# Reading a minibinder interface, edit by edit

The target is a DUF2283 domain-containing protein.

Target sequence: MLRKFNFDYDFENDSLFLFDPKSKSKASIELDDFIIDFNSHKEVSGIELLNASSFFKGVDLEGKTIDKQMLKGIQDCKIEITPKSNFIMIKFLLLFKSKKLLTTPVFIPTINEPSPAVAY

Starting binder sequence: SRALEEFFDEIREYARGKSKEELRRDLRVVFRTLYFFPPARDRLEDVVADIMRANGQTPEEIAEFIAELEAALAAQ

Predicted starting complex, target first:
């Protein structure tokens, strides 16, 4: 299901924050440059992506044209969230001023597995 | 663990029917993000290779792609 989150791009820090203004964060997980917030019903309430220009440049099939200046020009940002038993698939859909549309899925594990570096 | 293997199986199922170019894009994201999820790290190259093999990519293509992924991480 596509959901339209509000979004804010912080140019100085190169972070993209997507949030549902009707939802209150209760918990978070961190993975790579992603911080995923969940409400009391375990639904996604927000997503913060650090180093956003680096991430989108890396997934752009049309080459590596995405930069911080282009991210300032996002016209619309939508998220498709597909929860599964052991992960959440999040699909970003970004529409830029140039009318370039960028889509990419991200798989966020929701398993409580200890780090392999921690002794069992 | 069973939960971790079920997670990888869901990624394998998602990958079915993708074009070579779409799959390589999606696997870059999978590799990059899950490298920072320690329970997955030791299995990650094997999972990526298995998915590419099922997609019909050759051993040479797979080896080159994995080397690309490792180089991209080292550059971060």

Every structure and every effect on binding described here is a computational prediction, not a measurement.

## 1. Y14K

Binder Y14, in helix 1, rests against target M89, P105 and F107. Does Y14K tend to improve or spoil binding?

Result: It is predicted to spoil it badly, and the binder can no longer be placed reliably. A charged lysine probably cannot replace an aromatic ring on this nonpolar patch.

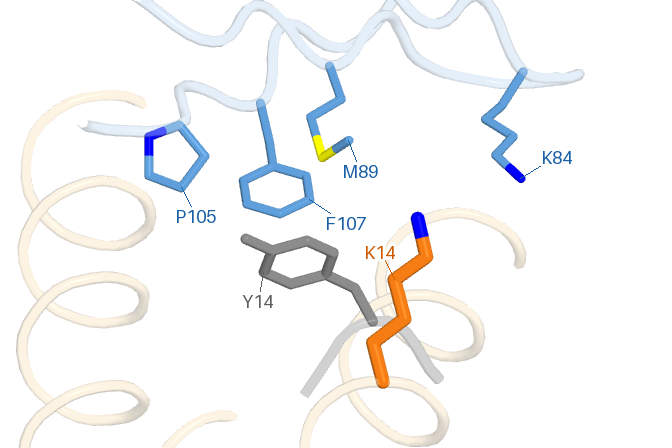
Y14K laid onto the earlier pose, with the old side chain gray, the new one orange, and target K84, M89, P105 and F107 blue. These views use one predicted model apiece and draw its polar contacts as dashes; the description keeps to bonds found in a majority of the models.

## 2. F37H

Binder F37, in a loop, touches target P109 and I111. What happens to binding in the F37H variant?

Result: Predicted binding goes down. H37 meets target L31 instead, while binder T33 and F36 lose target D32 and binder P39 loses target E113. The more polar ring seems less suited to the original hydrophobic partners.

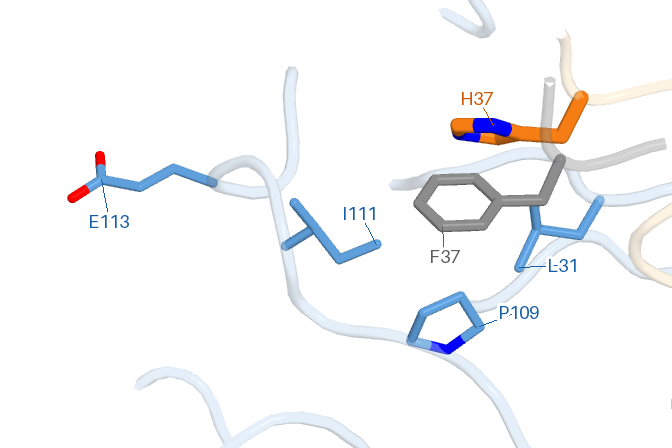
F37H with target L31, P109, I111 and E113.

## 3. Y14S

Back in the starting design, binder Y14 covers target M89, P105 and F107. Does Y14S make the binder bind better?

Result: No, it is predicted to bind far worse, with no dependable pose. Since small, neutral serine fails as lysine does, the missing ring is the likely common cause.

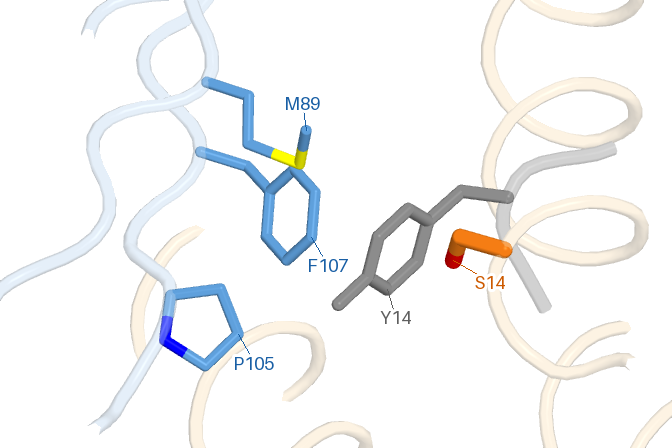
Y14S laid onto the earlier pose, with target M89, P105 and F107.

## 4. T33Y+F37V+P39G

Binder T33 touches target D32 and F34, binder F37 meets target P109 and I111, and binder P39 meets target E113. Does T33Y+F37V+P39G improve or spoil binding?

Result: It is expected to spoil it. Y33 adds target L31 and V106, but V37 only grazes target P109, G39 has no lasting partner, and helix 1 loses contacts. These losses may outweigh the tyrosine's reach, though no single edit can be blamed.

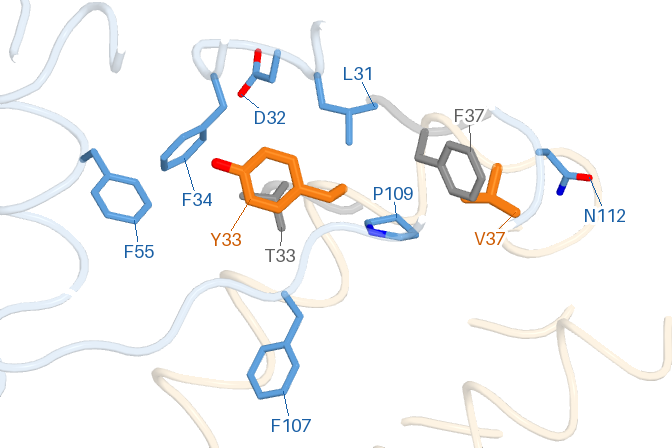
T33Y and F37V with target L31, D32, F34, F55, F107, P109 and N112.

## 5. F7W+E10W+R32L

Binder F7 lies against target F87, P109 and I111, and binder E10 against target F87. Binder R32 touches target F55 and forms salt bridges with target D32 and D33. What happens to binding with F7W+E10W+R32L?

Result: Predicted binding falls steeply, and no reliable pose emerges. Two tryptophans may crowd the interface, and leucine cannot form salt bridges, but the effects cannot be separated.

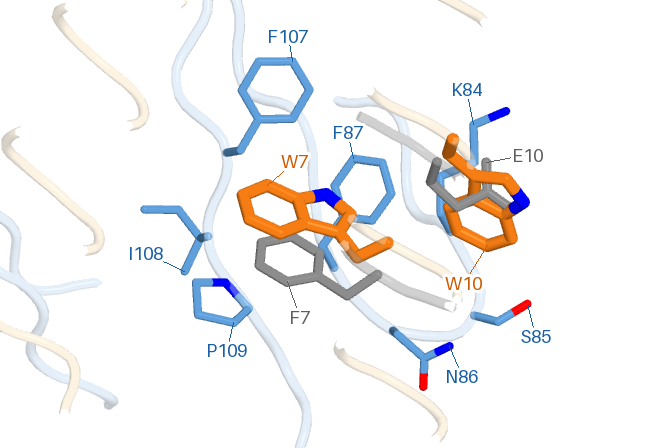
F7W and E10W laid onto the earlier pose, with target K84 to F87 and F107 to P109.

## 6. I51M

Binder I51, in helix 3, has no consistent contact with the target. Does I51M strengthen binding?

Result: No, predicted binding stays about the same. M51 also lacks a target partner, which probably explains the indifference, although binder S1 loses its hydrogen bond to target E113. The starting design remains the best design so far.

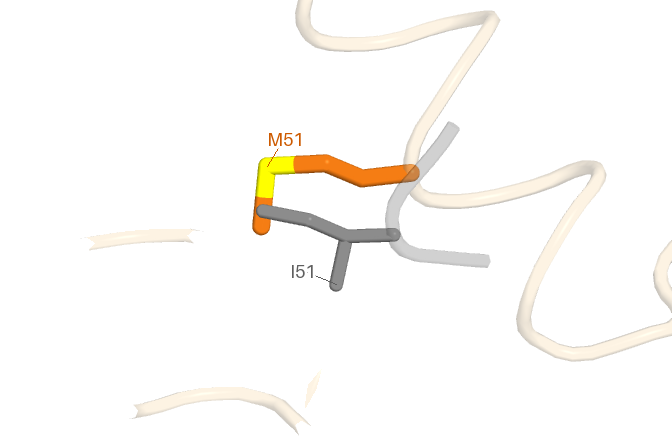
I51M, with no target residue near enough to draw.

## 7. E6A+I11L+R25L

In helix 1, binder E6 hydrogen-bonds to target N86 and binder I11 touches target F107. In helix 2, binder R25 lies along target V59 and L61 and hydrogen-bonds to the target T103 backbone. Does E6A+I11L+R25L tend to improve or spoil binding?

Result: It is predicted to improve it, and all three edits carry forward. A6 just brushes target N86, L11 keeps target F107, and L25 settles on target P105. Binder E10 gains hydrogen bonds to the backbone of target S85 and N86. Those bonds and a compact nonpolar residue at 25 may both help, but no edit is tested alone.

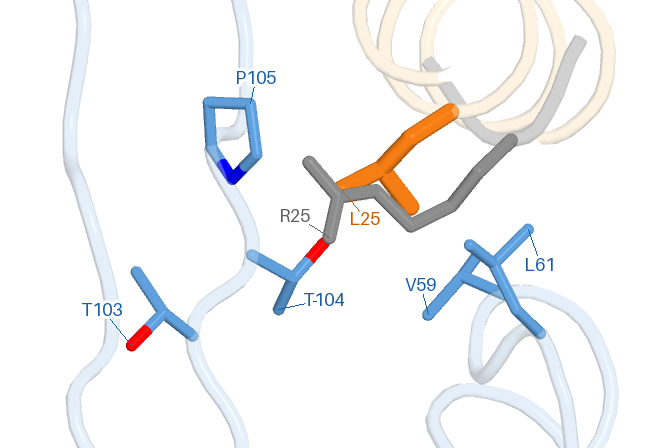
R25L with target V59, L61, T103, T104 and P105.

## 8. F7M

In the best design so far, binder F7 sits among target N86, F87, F107 and P109. What happens to binding in the F7M variant?

Result: Computed binding drops sharply. M7 keeps the other partners but misses target F107, and binder Y14, L25 and D26 also lose contacts. A flexible chain probably fills this site less well than a flat ring.

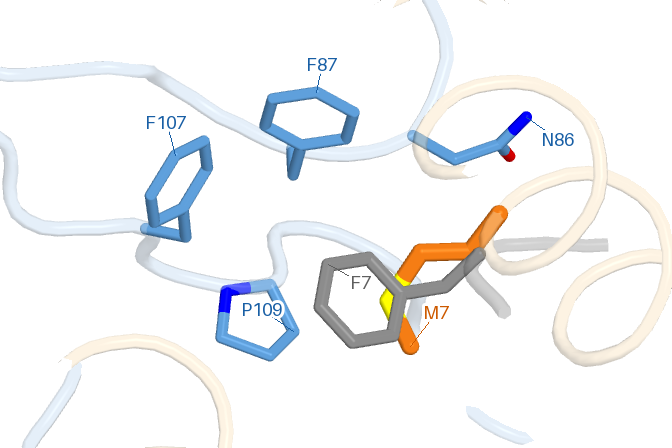
F7M with target N86, F87, F107 and P109.

## 9. L25F

Binder L25 rests on target P105. Does L25F make the binder bind better?

Result: No, it is predicted to bind much worse. F25 keeps target P105 and adds target V59, D60 and T104, so the contacts do not explain the loss. Touching more residues need not mean fitting better.

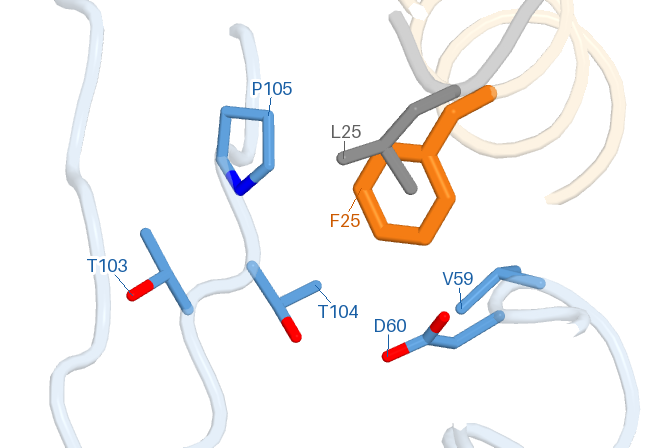
L25F with target V59, D60, T103, T104 and P105.

## 10. L11M

Binder L11 leans on target F107. Does L11M improve or spoil binding?

Result: In the prediction, it seems to do neither, so leucine stays. M11 keeps target F107 and adds target F87, while binder F7, Y14 and L34 each give up a partner. The gain and losses may cancel.

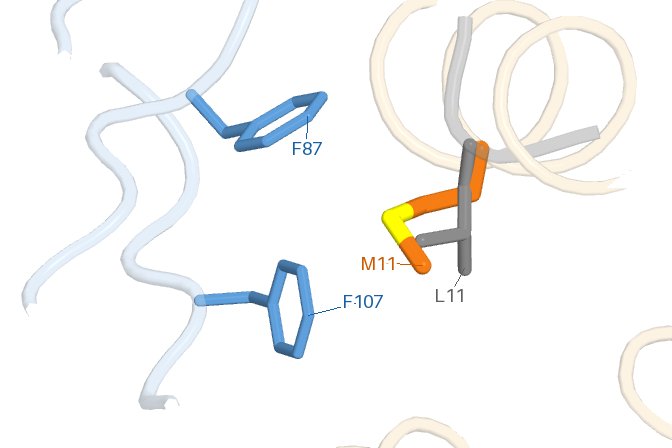
L11M with target F87 and F107.

## 11. F7D

The ring of binder F7 meets target N86, F87, F107 and P109. What happens to binding with F7D?

Result: Predicted binding plunges, and the binder's placement becomes uncertain. Aspartate removes the ring and would put a charge in mostly nonpolar surroundings, where shedding water is probably costly.

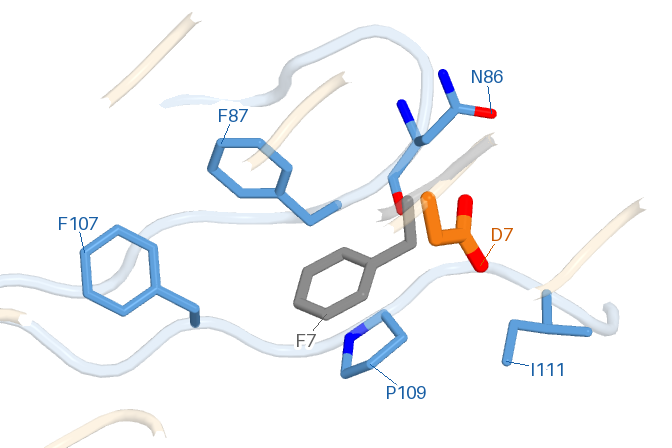
F7D laid onto the earlier pose, with target N86, F87, F107, P109 and I111.

## 12. E10N+L25P+R32I

Binder E10 hydrogen-bonds to target S85 and N86, and binder L25 touches target P105. Binder R32 now hydrogen-bonds to target S54 and lies against target F55. Does E10N+L25P+R32I strengthen binding?

Result: No, modelled binding is far weaker, without a trustworthy pose. Asparagine may be too short to reach the target loop, proline may disturb helix 2, and isoleucine's side chain cannot hydrogen-bond. Any of these could contribute.

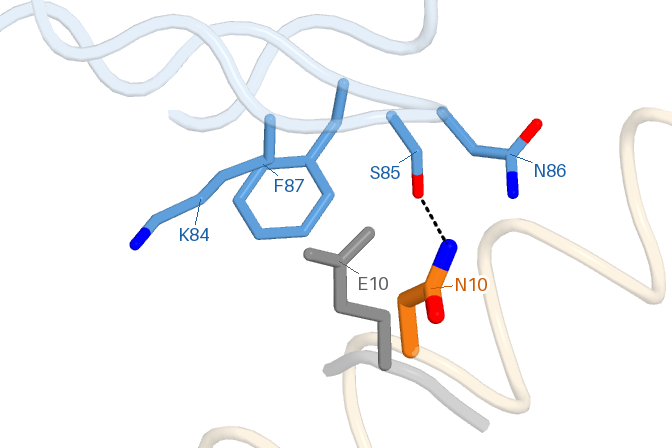
E10N with target K84, S85, N86 and F87.

## 13. F36G

Binder F36, in the loop after helix 2, only skims target D32. Does F36G tend to improve or spoil binding?

Result: It is expected to improve it, and the edit is kept. G36 makes no regular target contact, but binder R28 gains a hydrogen bond to the target G58 backbone. Trading a little-used ring for flexibility may let helix 2 settle better.

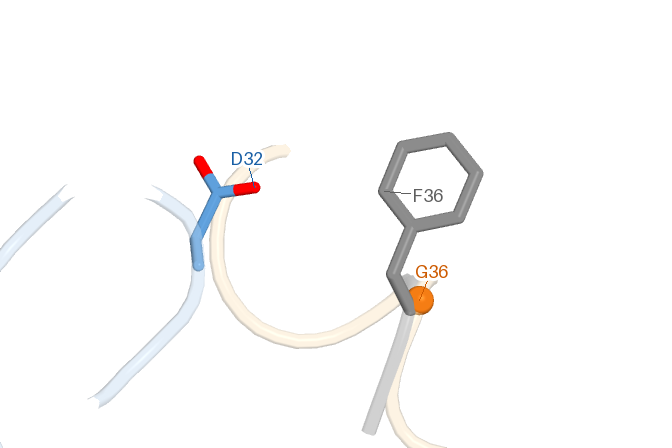
F36G with target D32.

## 14. F7I

With G36 in place, binder F7 still contacts target N86, F87, F107 and P109. What happens to binding in the F7I variant?

Result: Predicted binding goes down a long way. I7 loses target N86, the binder shifts, and binder E10 loses its hydrogen bonds to the backbone of target S85 and N86. Despite new contacts elsewhere, branched isoleucine seems unable to seat helix 1 as the ring does.

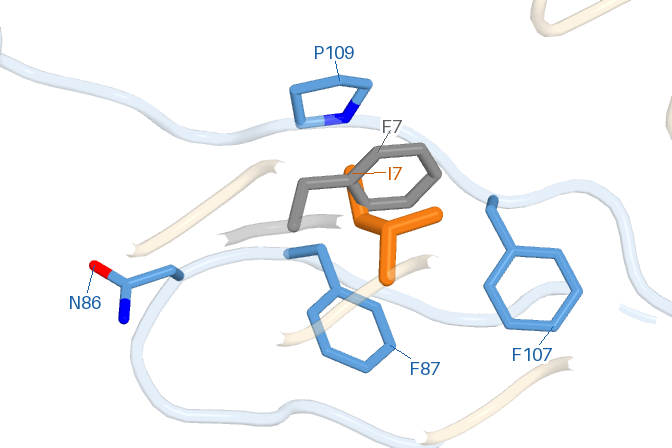
F7I with target N86, F87, F107 and P109.

## 15. Q57E

Binder Q57 sits in a loop and has no stable target partner. Does Q57E make the binder bind better?

Result: Yes, predicted binding goes up, making this the best design so far. E57 does not engage the target either. Binder L25, V29 and R32 gain target D60, F55 and V59, respectively, while binder R28 loses its bond to target G58. Helix 2 may sit more snugly, but the contacts do not show how this edit causes that.

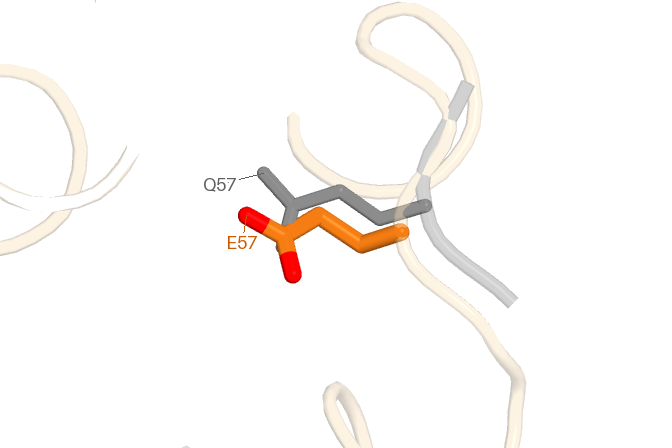
Q57E, with no target residue near enough to draw.

## 16. Y14R+R28A+L34K

Binder Y14 covers target F87, M89 and F107, binder R28 touches target V59 and L61, and binder L34 meets target L31 and P109. Does Y14R+R28A+L34K improve or spoil binding?

Result: It is predicted to spoil it severely, leaving no credible pose. Two charges arrive at nonpolar patches, and alanine removes most of a side chain. The earlier Y14 variants suggest that losing the ring could suffice, but the edits are not separated here.

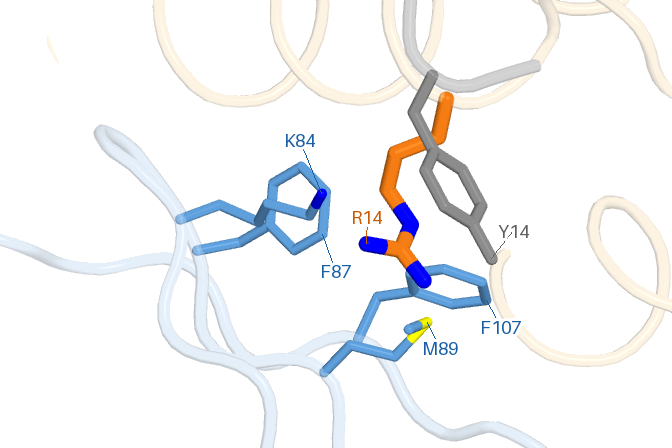
Y14R laid onto the earlier pose, with target K84, F87, M89 and F107.

## 17. R28L

Binder R28, in helix 2, lies across target V59 and L61. What happens to binding with R28L?

Result: Computed binding goes down. L28 keeps both partners, but binder L25 loses target D60 and binder R32 loses target V59. Arginine's length, or its charge near an acidic residue, may help position the helix.

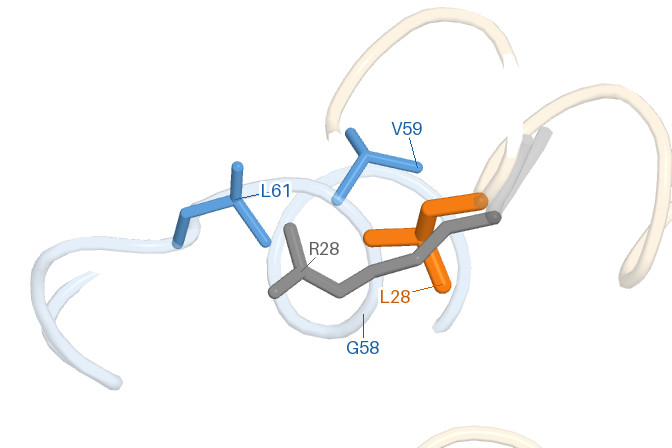
R28L with target G58, V59 and L61.

## 18. F7L

Binder F7 is nestled against target N86, F87, F107 and P109. Does F7L strengthen binding?

Result: No, predicted binding is much weaker. L7 keeps target N86 and F87 but trades target F107 and P109 for I111, and contacts rearrange along both helices. As with methionine and isoleucine, being hydrophobic appears insufficient without the ring's shape.

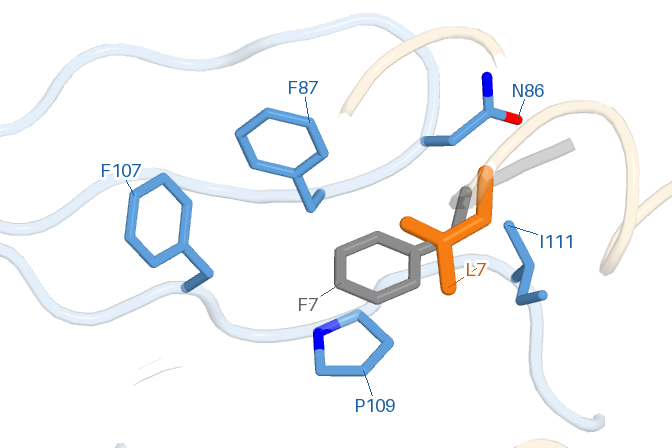
F7L with target N86, F87, F107, P109 and I111.

## 19. V29L

Binder V29, in helix 2, fits against target F55, V59 and V106. Does V29L tend to improve or spoil binding?

Result: It is predicted to spoil it greatly. L29 keeps those partners, but binder L25 leaves target V59, D60 and P105 for T104. The extra carbon may wedge helix 2 out of place, and a new salt bridge from binder R32 to target D32 apparently cannot compensate.

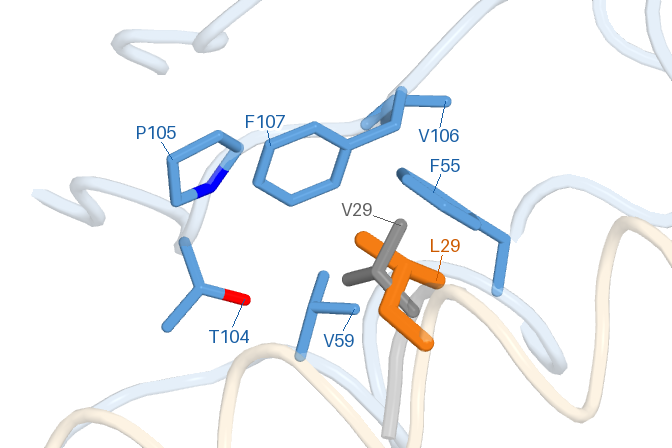
V29L with target F55, V59 and T104 to F107.

## What this target wants

The best design overall carries E6A+I11L+R25L+F36G+Q57E. It is predicted to bind far better than the start, with a confidently modelled interface.

Final sequence: SRALEAFFDELREYARGKSKEELRLDLRVVFRTLYGFPPARDRLEDVVADIMRANGETPEEIAEFIAELEAALAAQ

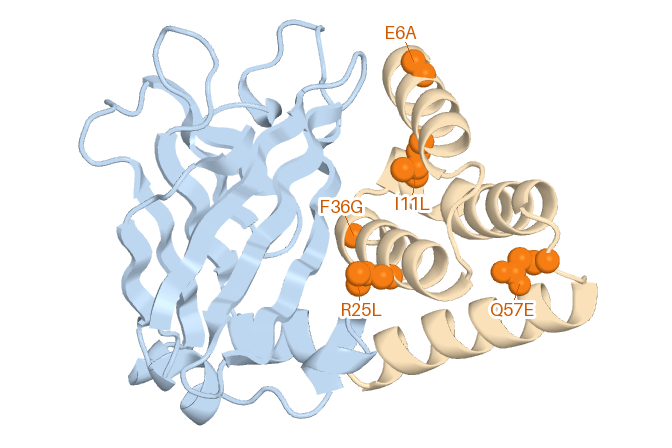
The final complex, with the target pale blue, the binder pale orange and side chains that differ from the start as orange spheres.

The predictions favor two helices covering a largely nonpolar surface. On helix 1, they favor phenylalanine at 7 and tyrosine at 14 around target F87 and F107, with leucine or methionine at 11. Binder E10 adds hydrogen bonds to the target loop at S85 and N86.

On helix 2, they favor modestly sized nonpolar residues: leucine at 25 by target P105, and valine at 29 against target F55, V59 and V106. Arginine suits 28, and binder R32 hydrogen-bonds to target S54. Binder D26, V30, T33 and L34 complete the interface, though none is tested alone. Outside it, glycine at 36 and glutamate at 57 are favored, probably for indirect reasons.

The predictions disfavor removing the rings at 7 and 14, placing charges on their hydrophobic patches, and enlarging L25 or V29. Replacing binder F37 also fares poorly in the starting design. Fit appears to matter more to this target than added bulk.